Student: How does a small protein hold on to a surface made largely of leucine, isoleucine and phenylalanine side chains, with polar groups scattered among them? That is the problem posed by this site on an EF-hand domain-containing protein from Aphanomyces.

The target is: MADQDGQVDMAKAQSTMDETWSAIDKSNQGYLGHDEAKLFIETTLHELGIPGDLTEESLTTILEELDNDGSGHFSKSQMIDFFSNFMCFFTDL

The starting minibinder, 66 residues long, is: SLYERVVEKLEKSDDMVEQMRIAVDGYLEDPSVIKDIYDWMEKNGSLILKFYVEPIVLYLEYLRNN

A model of the two together, with the target as the first chain:
Amino acid sequence: MADQDGQVDMAKAQSTMDETWSAIDKSNQGYLGHDEAKLFIETTLHELGIPGDLTEESLTTILEELDNDGSGHFSKSQMIDFFSNFMCFFTDL
Amino acid sequence: SLYERVVEKLEKSDDMVEQMRIAVDGYLEDPSVIKDIYDWMEKNGSLILKFYVEPIVLYLEYLRNN
């Protein structure tokens, strides 16, 4: 936010999520399980420079709310959509 | 009170990014209110909102100190 991080983070955020997804979904299943989704979220927040330690319990609760179909599988688009709210908030002028 | 105004606005909003701005604006007006807002979020089932707002507040606190 200071130094205009939000403006730079949009382009970096997409590249970061692509790289993080590929590193975690090594078998190219097209989805992540709960533990992998937690890792994706934690890794992406860290690499974008968004500070904060979220508890494992909070991450689990959030993922259960995001699991709209109850499958326990999280698509790449769901992960990108989750982070889109951060990107929308930070891209404001 | 500021807390009551923030909660009233949050209850009327149904858009996540708008809710994030409401909470962050409350923090910016008076940082001491944020803990009470987090407690409200937990009690009222808005854990996703808290998950979004906490990192933003921590980021803003980092910026104030640097």
């Amino acid at each position: 936010m200071a130094d205009q991080d939000g403006q730079v983070d949009m382009a970096k955020a997409q590249s970061t999520m692509d790289e993080t997804w590929s590193a975690i979904d090594k078998s190219n299943q097209g989805y992540l399980g709960h533990d992998e989704a937690k890792l994706f979220i934690e890794t992406t927040l860290h690499e974008l420079g968004i500070p904060g330690d979220l508890t494992e319990e909070s991450l689990t609760t959030i993922l259960e709310e995001l699991d709209n179909d109850g499958s326990g599988h999280f698509s790449k688009s769901q992960m990108i959509d989750f982070f889109s709210n951060f990107m929308c908030f930070f891209t404001d002028l | 009170s500021l807390y009551e105004r923030v909660v009233e606005k949050l209850e009327k909003s149904d858009d996540m990014v708008e809710q994030m701005r409401i909470a962050v604006d409350g923090y910016l007006e008076d940082p001491s209110v944020i803990k009470d807002i987090y407690d409200w979020m937990e009690k009222n089932g808005s854990l996703i909102l808290k998950f979004y707002v906490e990192p933003i507040v921590l980021y803003l606190e980092y910026l104030r100190n640097n």

Tutor: It has to bury nonpolar surface without stranding polar groups. The binder's helix 4 lays L47, I48, F51, Y52, P55, I56 and Y59 across the site, while M16, V17, M20, R21 and V24 of helix 2 meet the target between N85 and D92. Every structure and outcome here is computed, and no binding has been measured. Each trial mutates the binder and is compared with the template, the best design so far.

Student: Is Y52R+P55L expected to increase affinity?

Tutor: No, a large decrease is expected. In the template, Y52 lies against the target's F82, N85 and F86, hydrogen-bonding to N85 and the backbone of F82, while P55 touches F86. The variant has no reliable placement on the target. A charge among phenylalanines may be costly, but the two helix 4 mutations cannot be separated.

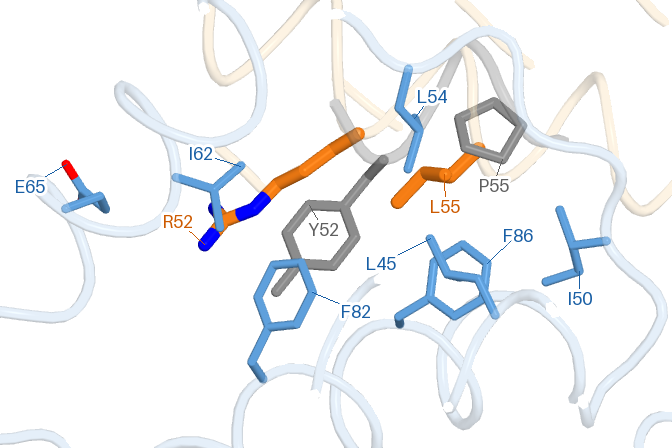
Y52R+P55L near target F82 and F86, with old side chains gray, new ones orange and target residues blue. Only one of the repeated predictions is pictured each time, with dashes for its possible hydrogen bonds; the text counts only contacts that most of the models share.

Student: Where does F51M+E54Y fall: stronger, weaker or unchanged?

Tutor: Weaker, by prediction. The binder's F51 sits against target L54, I62 and F82, whereas its E54 has no steady partner. The variant's position is uncertain. Flexible methionine may replace the ring poorly, though the new tyrosine could also contribute.

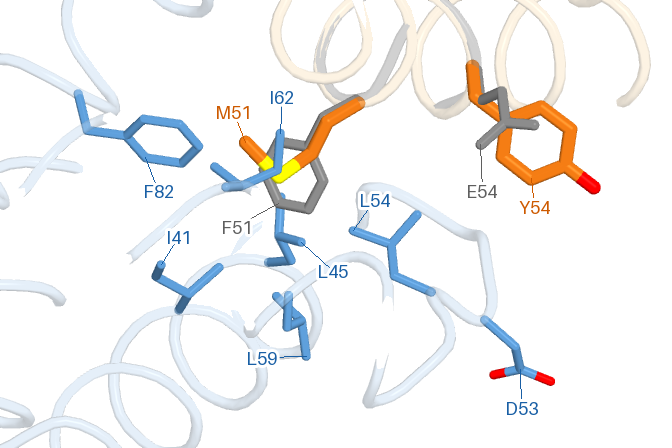
F51M+E54Y laid onto the template's pose, near target L54, I62 and F82.

Student: Might Y52F bind more poorly?

Tutor: Yes, much poorer binding is expected, with no dependable pose. Phenylalanine keeps the ring but lacks the hydroxyl available for hydrogen bonding at target F82 and N85. I infer that this particular template relies on that polar anchor.

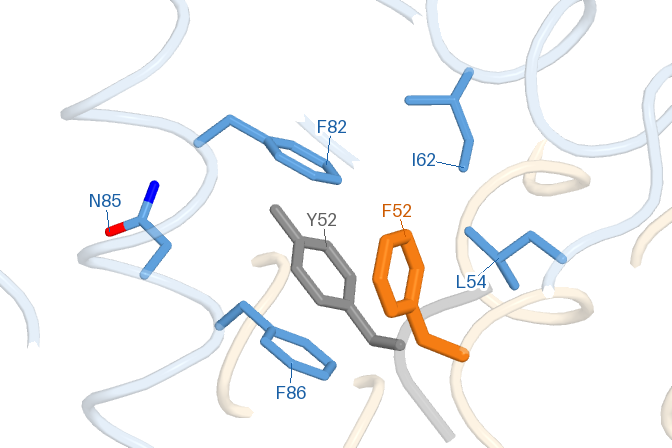
Y52F beside target F82, N85 and F86.

Student: What is the expected outcome of F51Y?

Tutor: Binding is likely to be greatly impaired, and the binder finds no settled position. The added hydroxyl would meet the nonpolar side chains of target L54, I62 and F82, where it may crowd them or shed water without gaining a partner.

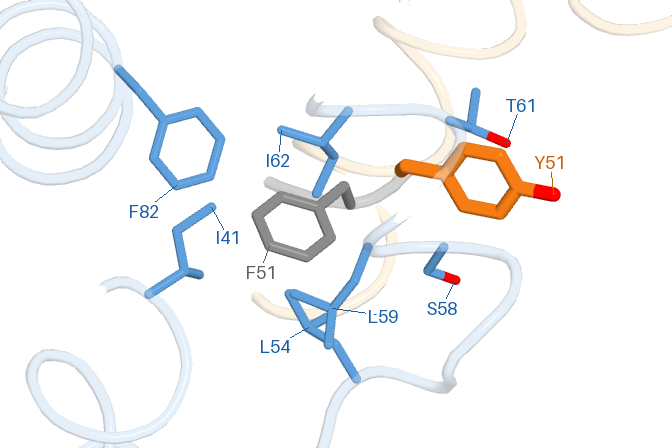
F51Y among target I41, L54, I62 and F82.

Student: Should M20N+Y52I raise affinity?

Tutor: No, a large drop is predicted. M20 on helix 2 covers target N85 and F89, and asparagine is shorter and polar. Isoleucine at 52 offers neither ring nor hydroxyl. Either change could account for the lack of a trustworthy pose.

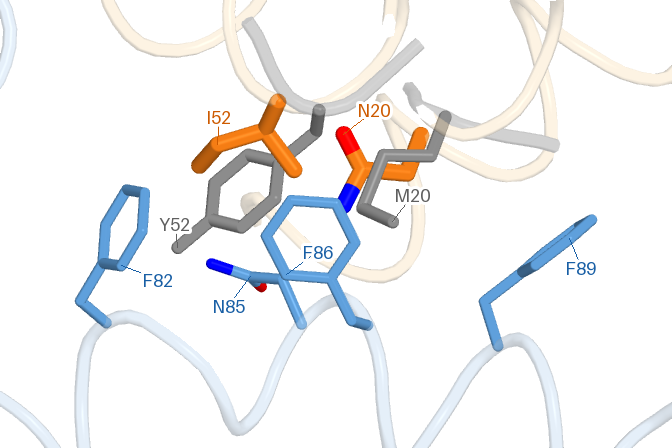
M20N+Y52I near target F82, N85, F86 and F89.

Student: Which bin takes I48Y+I56V: stronger, weaker or no change?

Tutor: Much weaker, as modelled. The template's I48 rests against target E65, and its I56 against F86, F89 and F90. One side chain grows while the other shrinks, so crowding and lost coverage are both possible, but the predicted complex is too uncertain to tell.

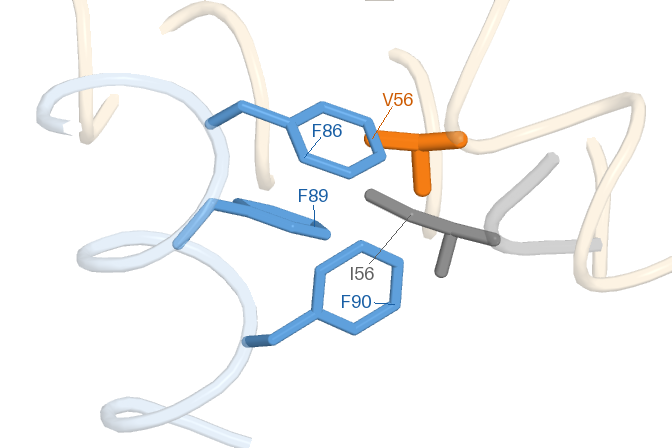
I56V, from I48Y+I56V, facing target F86, F89 and F90.

Student: Would L47R+Y59I bind less well?

Tutor: No, predicted binding is similar, and the template stays. Arginine at 47 touches target T61 just as leucine does, perhaps through its carbon stem. At 59, toward the end of helix 4, isoleucine trades tyrosine's contacts with target P51 and F90 for one with I50.

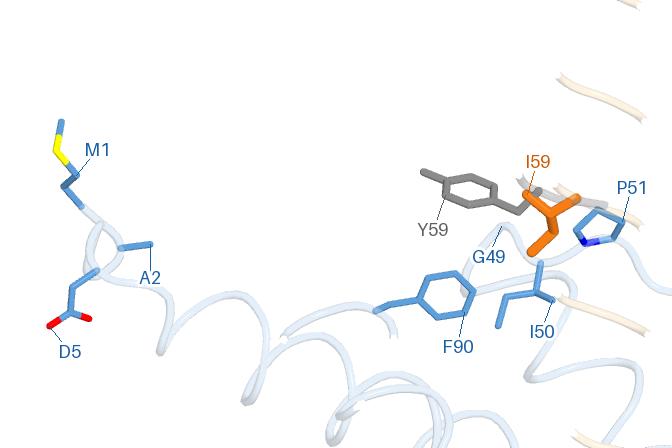
Y59I, from L47R+Y59I, near target I50, P51 and F90.

Student: How is V17T+Y59V expected to fare?

Tutor: It is likely to be severely impaired, with no clear pose. V17 nestles against target N85 and C88, and threonine replaces one of its methyls with a hydroxyl. Valine at 59 may be too short to reach the target's loop around P51. Neither effect is isolated.

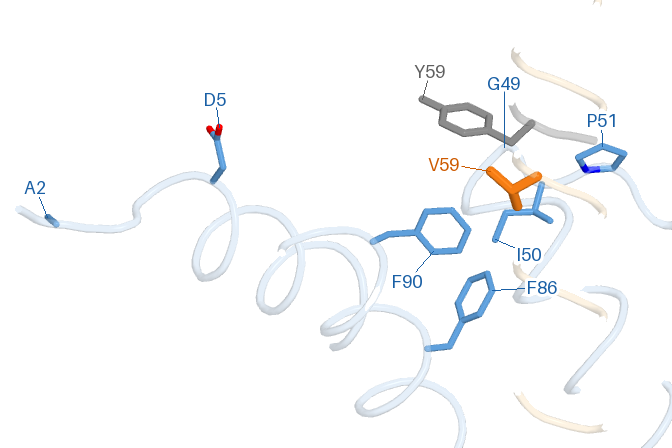
Y59V, from V17T+Y59V, near target I50, P51 and F90.

Student: Is an increase in affinity expected from R21W+Y59F?

Tutor: No, a decrease is expected. The binder's R21 leans on target F89 and forms a salt bridge with D92, which bulky, neutral tryptophan cannot make. Y59F removes a hydroxyl from the ring beside target P51 and F90. Without a reliable pose, the cause stays open.

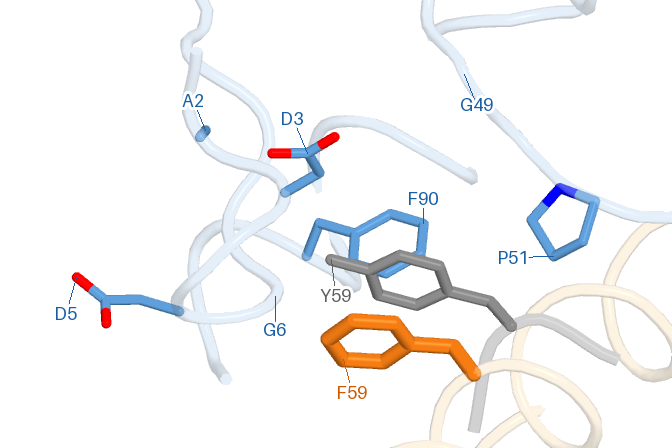
Y59F, from R21W+Y59F, near target P51 and F90.

Student: Stronger, weaker or unchanged for M20E+I48A?

Tutor: Far weaker in the prediction, and the docking is uncertain. Glutamate brings a charge to where methionine meets target N85 and F89, while alanine removes most of the side chain touching target E65. Both plausibly cost buried nonpolar surface.

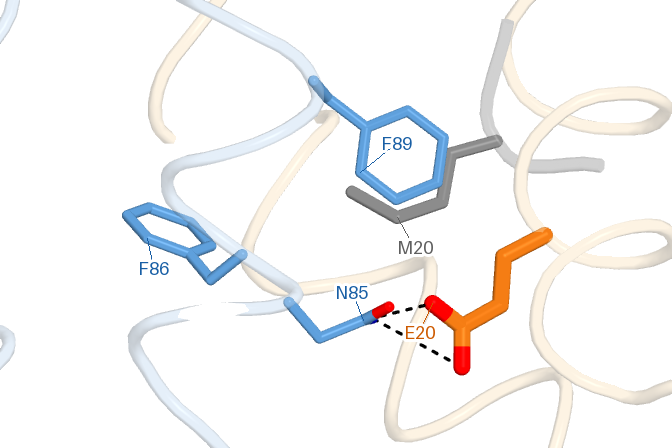
M20E, from M20E+I48A, beside target N85, F86 and F89.

Student: Might I48R be a poorer binder?

Tutor: Yes, it is expected to be much poorer. Because I48 touches target E65, you might anticipate a salt bridge from arginine, yet no convincing complex emerges. Target I62 and L66 are also nearby, so a compact nonpolar side chain may suit this spot better than a charge.

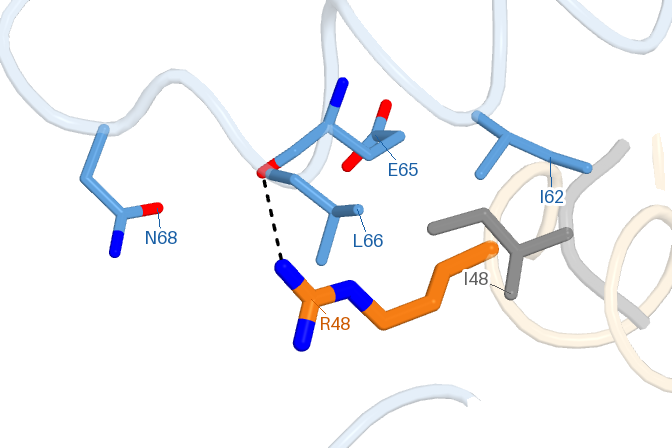
I48R near target I62, E65 and L66.

Student: What is predicted for Y59L?

Tutor: Binding is likely comparable to the template's. Leucine keeps the contact with target P51 and gives up F90, suggesting that an aromatic ring is dispensable here.

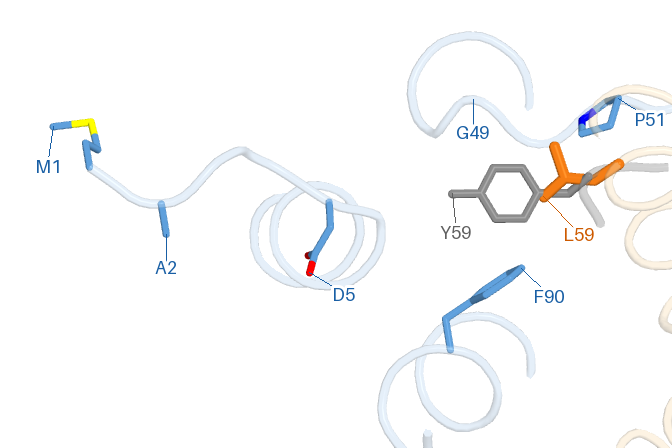
Y59L near target P51 and F90.

Student: Is Y59H expected to improve affinity?

Tutor: No, little change is expected. Histidine also holds target P51 without reaching F90. This position seems to accept some polarity, perhaps because it lies near the rim of the interface.

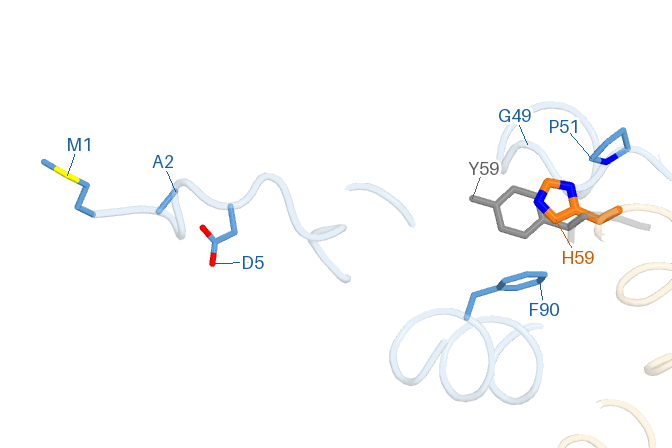
Y59H near target G49, P51 and F90.

Student: Into which bin does E54D go?

Tutor: No predicted change. The binder's residue 54 stays acidic and makes no steady target contact in either form. None of these neutral variants is carried forward.

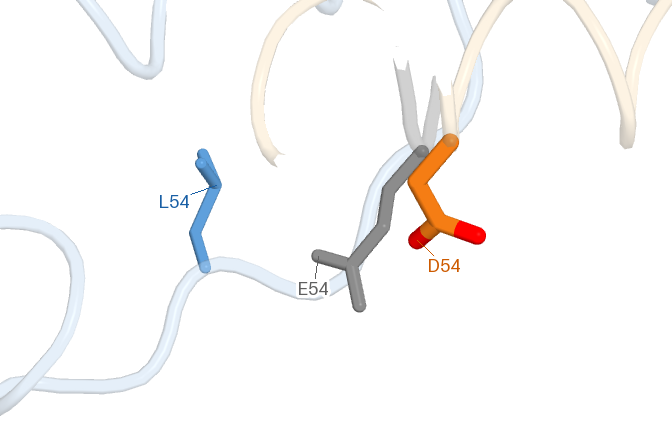
The binder's E54D, with the target's L54.

Student: Could P55V weaken binding?

Tutor: No, it is predicted to bind far better, and it becomes the template. Valine keeps proline's contact with target F86 and adds L54. Elsewhere, binder L47 gains target E65, Y59 gains I50, and Y62 gains P51. Proline lacks the backbone NH that a helix uses for hydrogen bonding, so valine may both regularize helix 4 and fill the nonpolar site better. The earlier leucine here came with Y52R, so its own effect is unknown.

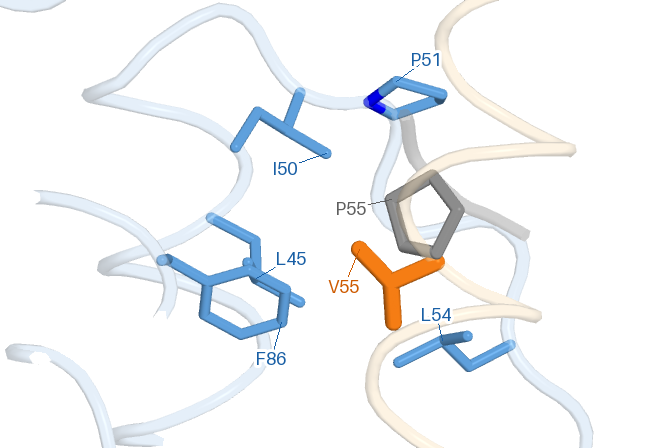
P55V among target L45, I50, L54 and F86.

Student: How should I56V+L58F compare with this template?

Tutor: Binding is likely impaired. Valine at 56 still meets target F86 and F89, and phenylalanine at 58 settles against target P51 and L54, which leucine only grazes. Binder V55 gains target I50, but Y59 loses P51. These contacts do not clearly explain the decline, and the pair is dropped.

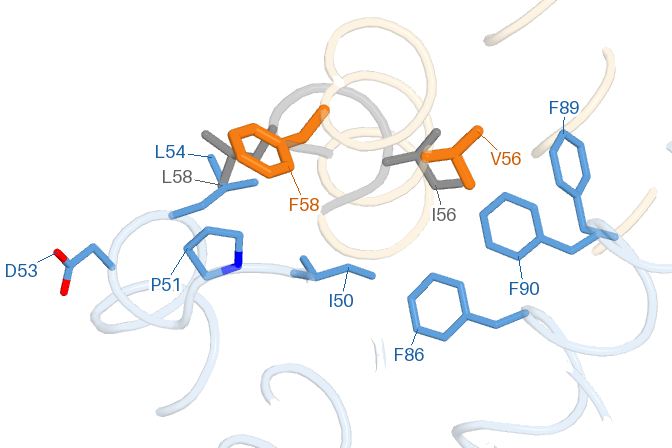
I56V+L58F near target P51, L54, F86 and F89.

Student: Is R5K+Y52F expected to increase affinity?

Tutor: Yes, an increase is expected, and both mutations join the template. Residue 5, on helix 1, has no steady target contact before or after. F52 gives up the hydrogen bonds and the contact with target N85, and lies against F82, F83 and F86. Its neighbors shift too: binder I48 trades target I62 for F82, V55 trades L54 for I50, Y59 gains L93, and L47 loses E65.

Y52F alone is predicted to be very damaging in the starting design, which has proline at 55. Perhaps valine there seats the helix well enough for aromatic packing to replace the polar anchor, though a contribution from R5K cannot be excluded.

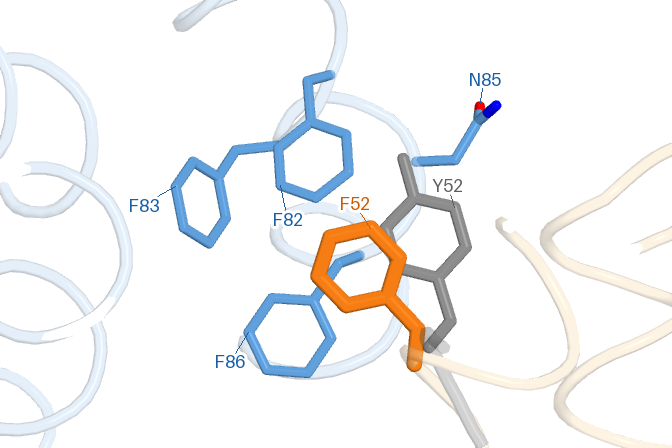
Y52F, from R5K+Y52F, beside target F82, F83, N85 and F86.

Student: And R21Q+S46K: stronger, weaker or no change?

Tutor: Stronger, by prediction, so both are kept. Glutamine at 21 touches target F89 as arginine does, and this template already lacks the salt bridge to target D92. Residue 46, in a binder loop, makes no steady contact as serine or lysine. The contacts leave the gain unexplained.

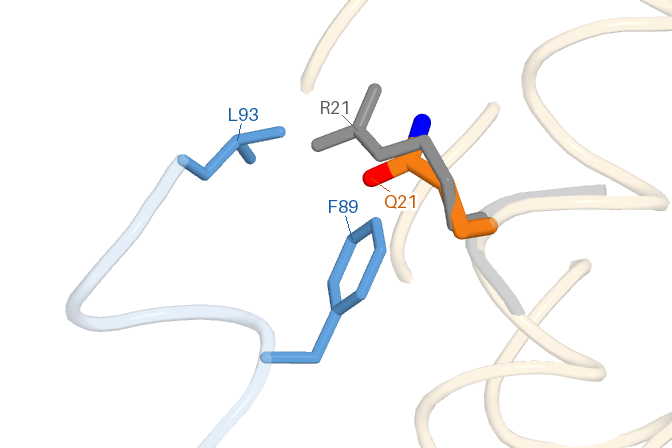
R21Q, from R21Q+S46K, near target F89 and L93.

Student: Which design is best overall?

Tutor: The one carrying R5K+R21Q+S46K+Y52F+P55V. It is predicted to bind far better than the starting design, and its interface is modelled with confidence.

Its sequence is: SLYEKVVEKLEKSDDMVEQMQIAVDGYLEDPSVIKDIYDWMEKNGKLILKFFVEVIVLYLEYLRNN

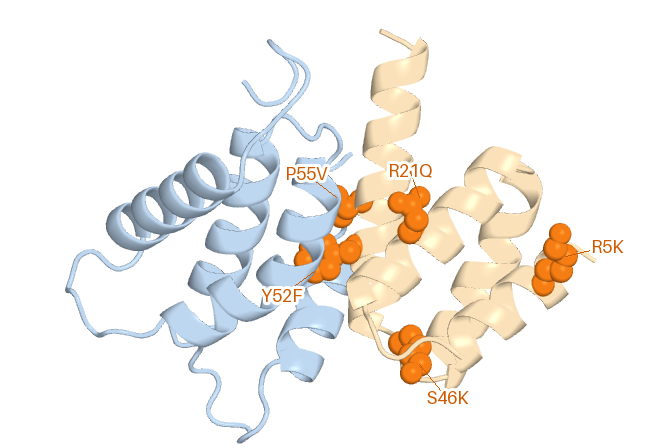
The final complex, with the target pale blue, the binder pale orange and side chains that differ from the start as orange spheres.

Student: So what does this target want from a binder?

Tutor: The predictions favor a nonpolar face on helix 4. Binder F51 fits among target I41, L54, L59, I62 and F82, and F52 meets F82, F83 and F86. Valine at 55, the clearest single gain, reaches target L45, I50 and F86. Isoleucines flank them, with I48 on target E65 and F82, and I56 on F86 and F89. On helix 2, V17 and M20 cover the region around target N85 and F89, although the evidence for keeping them, and I56, comes from paired mutations.

There is more freedom at the margins. On the starting template, position 59 accepts leucine or histidine, 54 accepts aspartate, and arginine at 47 is tolerated together with isoleucine at 59. The salt bridge from position 21 appears optional.

The predictions argue against proline at 55, tyrosine at 51 and arginine at 48, and they suggest caution with polar replacements at 17 and 20. At 52 they favor an aromatic ring, with tyrosine preferred in the starting design and phenylalanine favored only in the company of V55 and K5.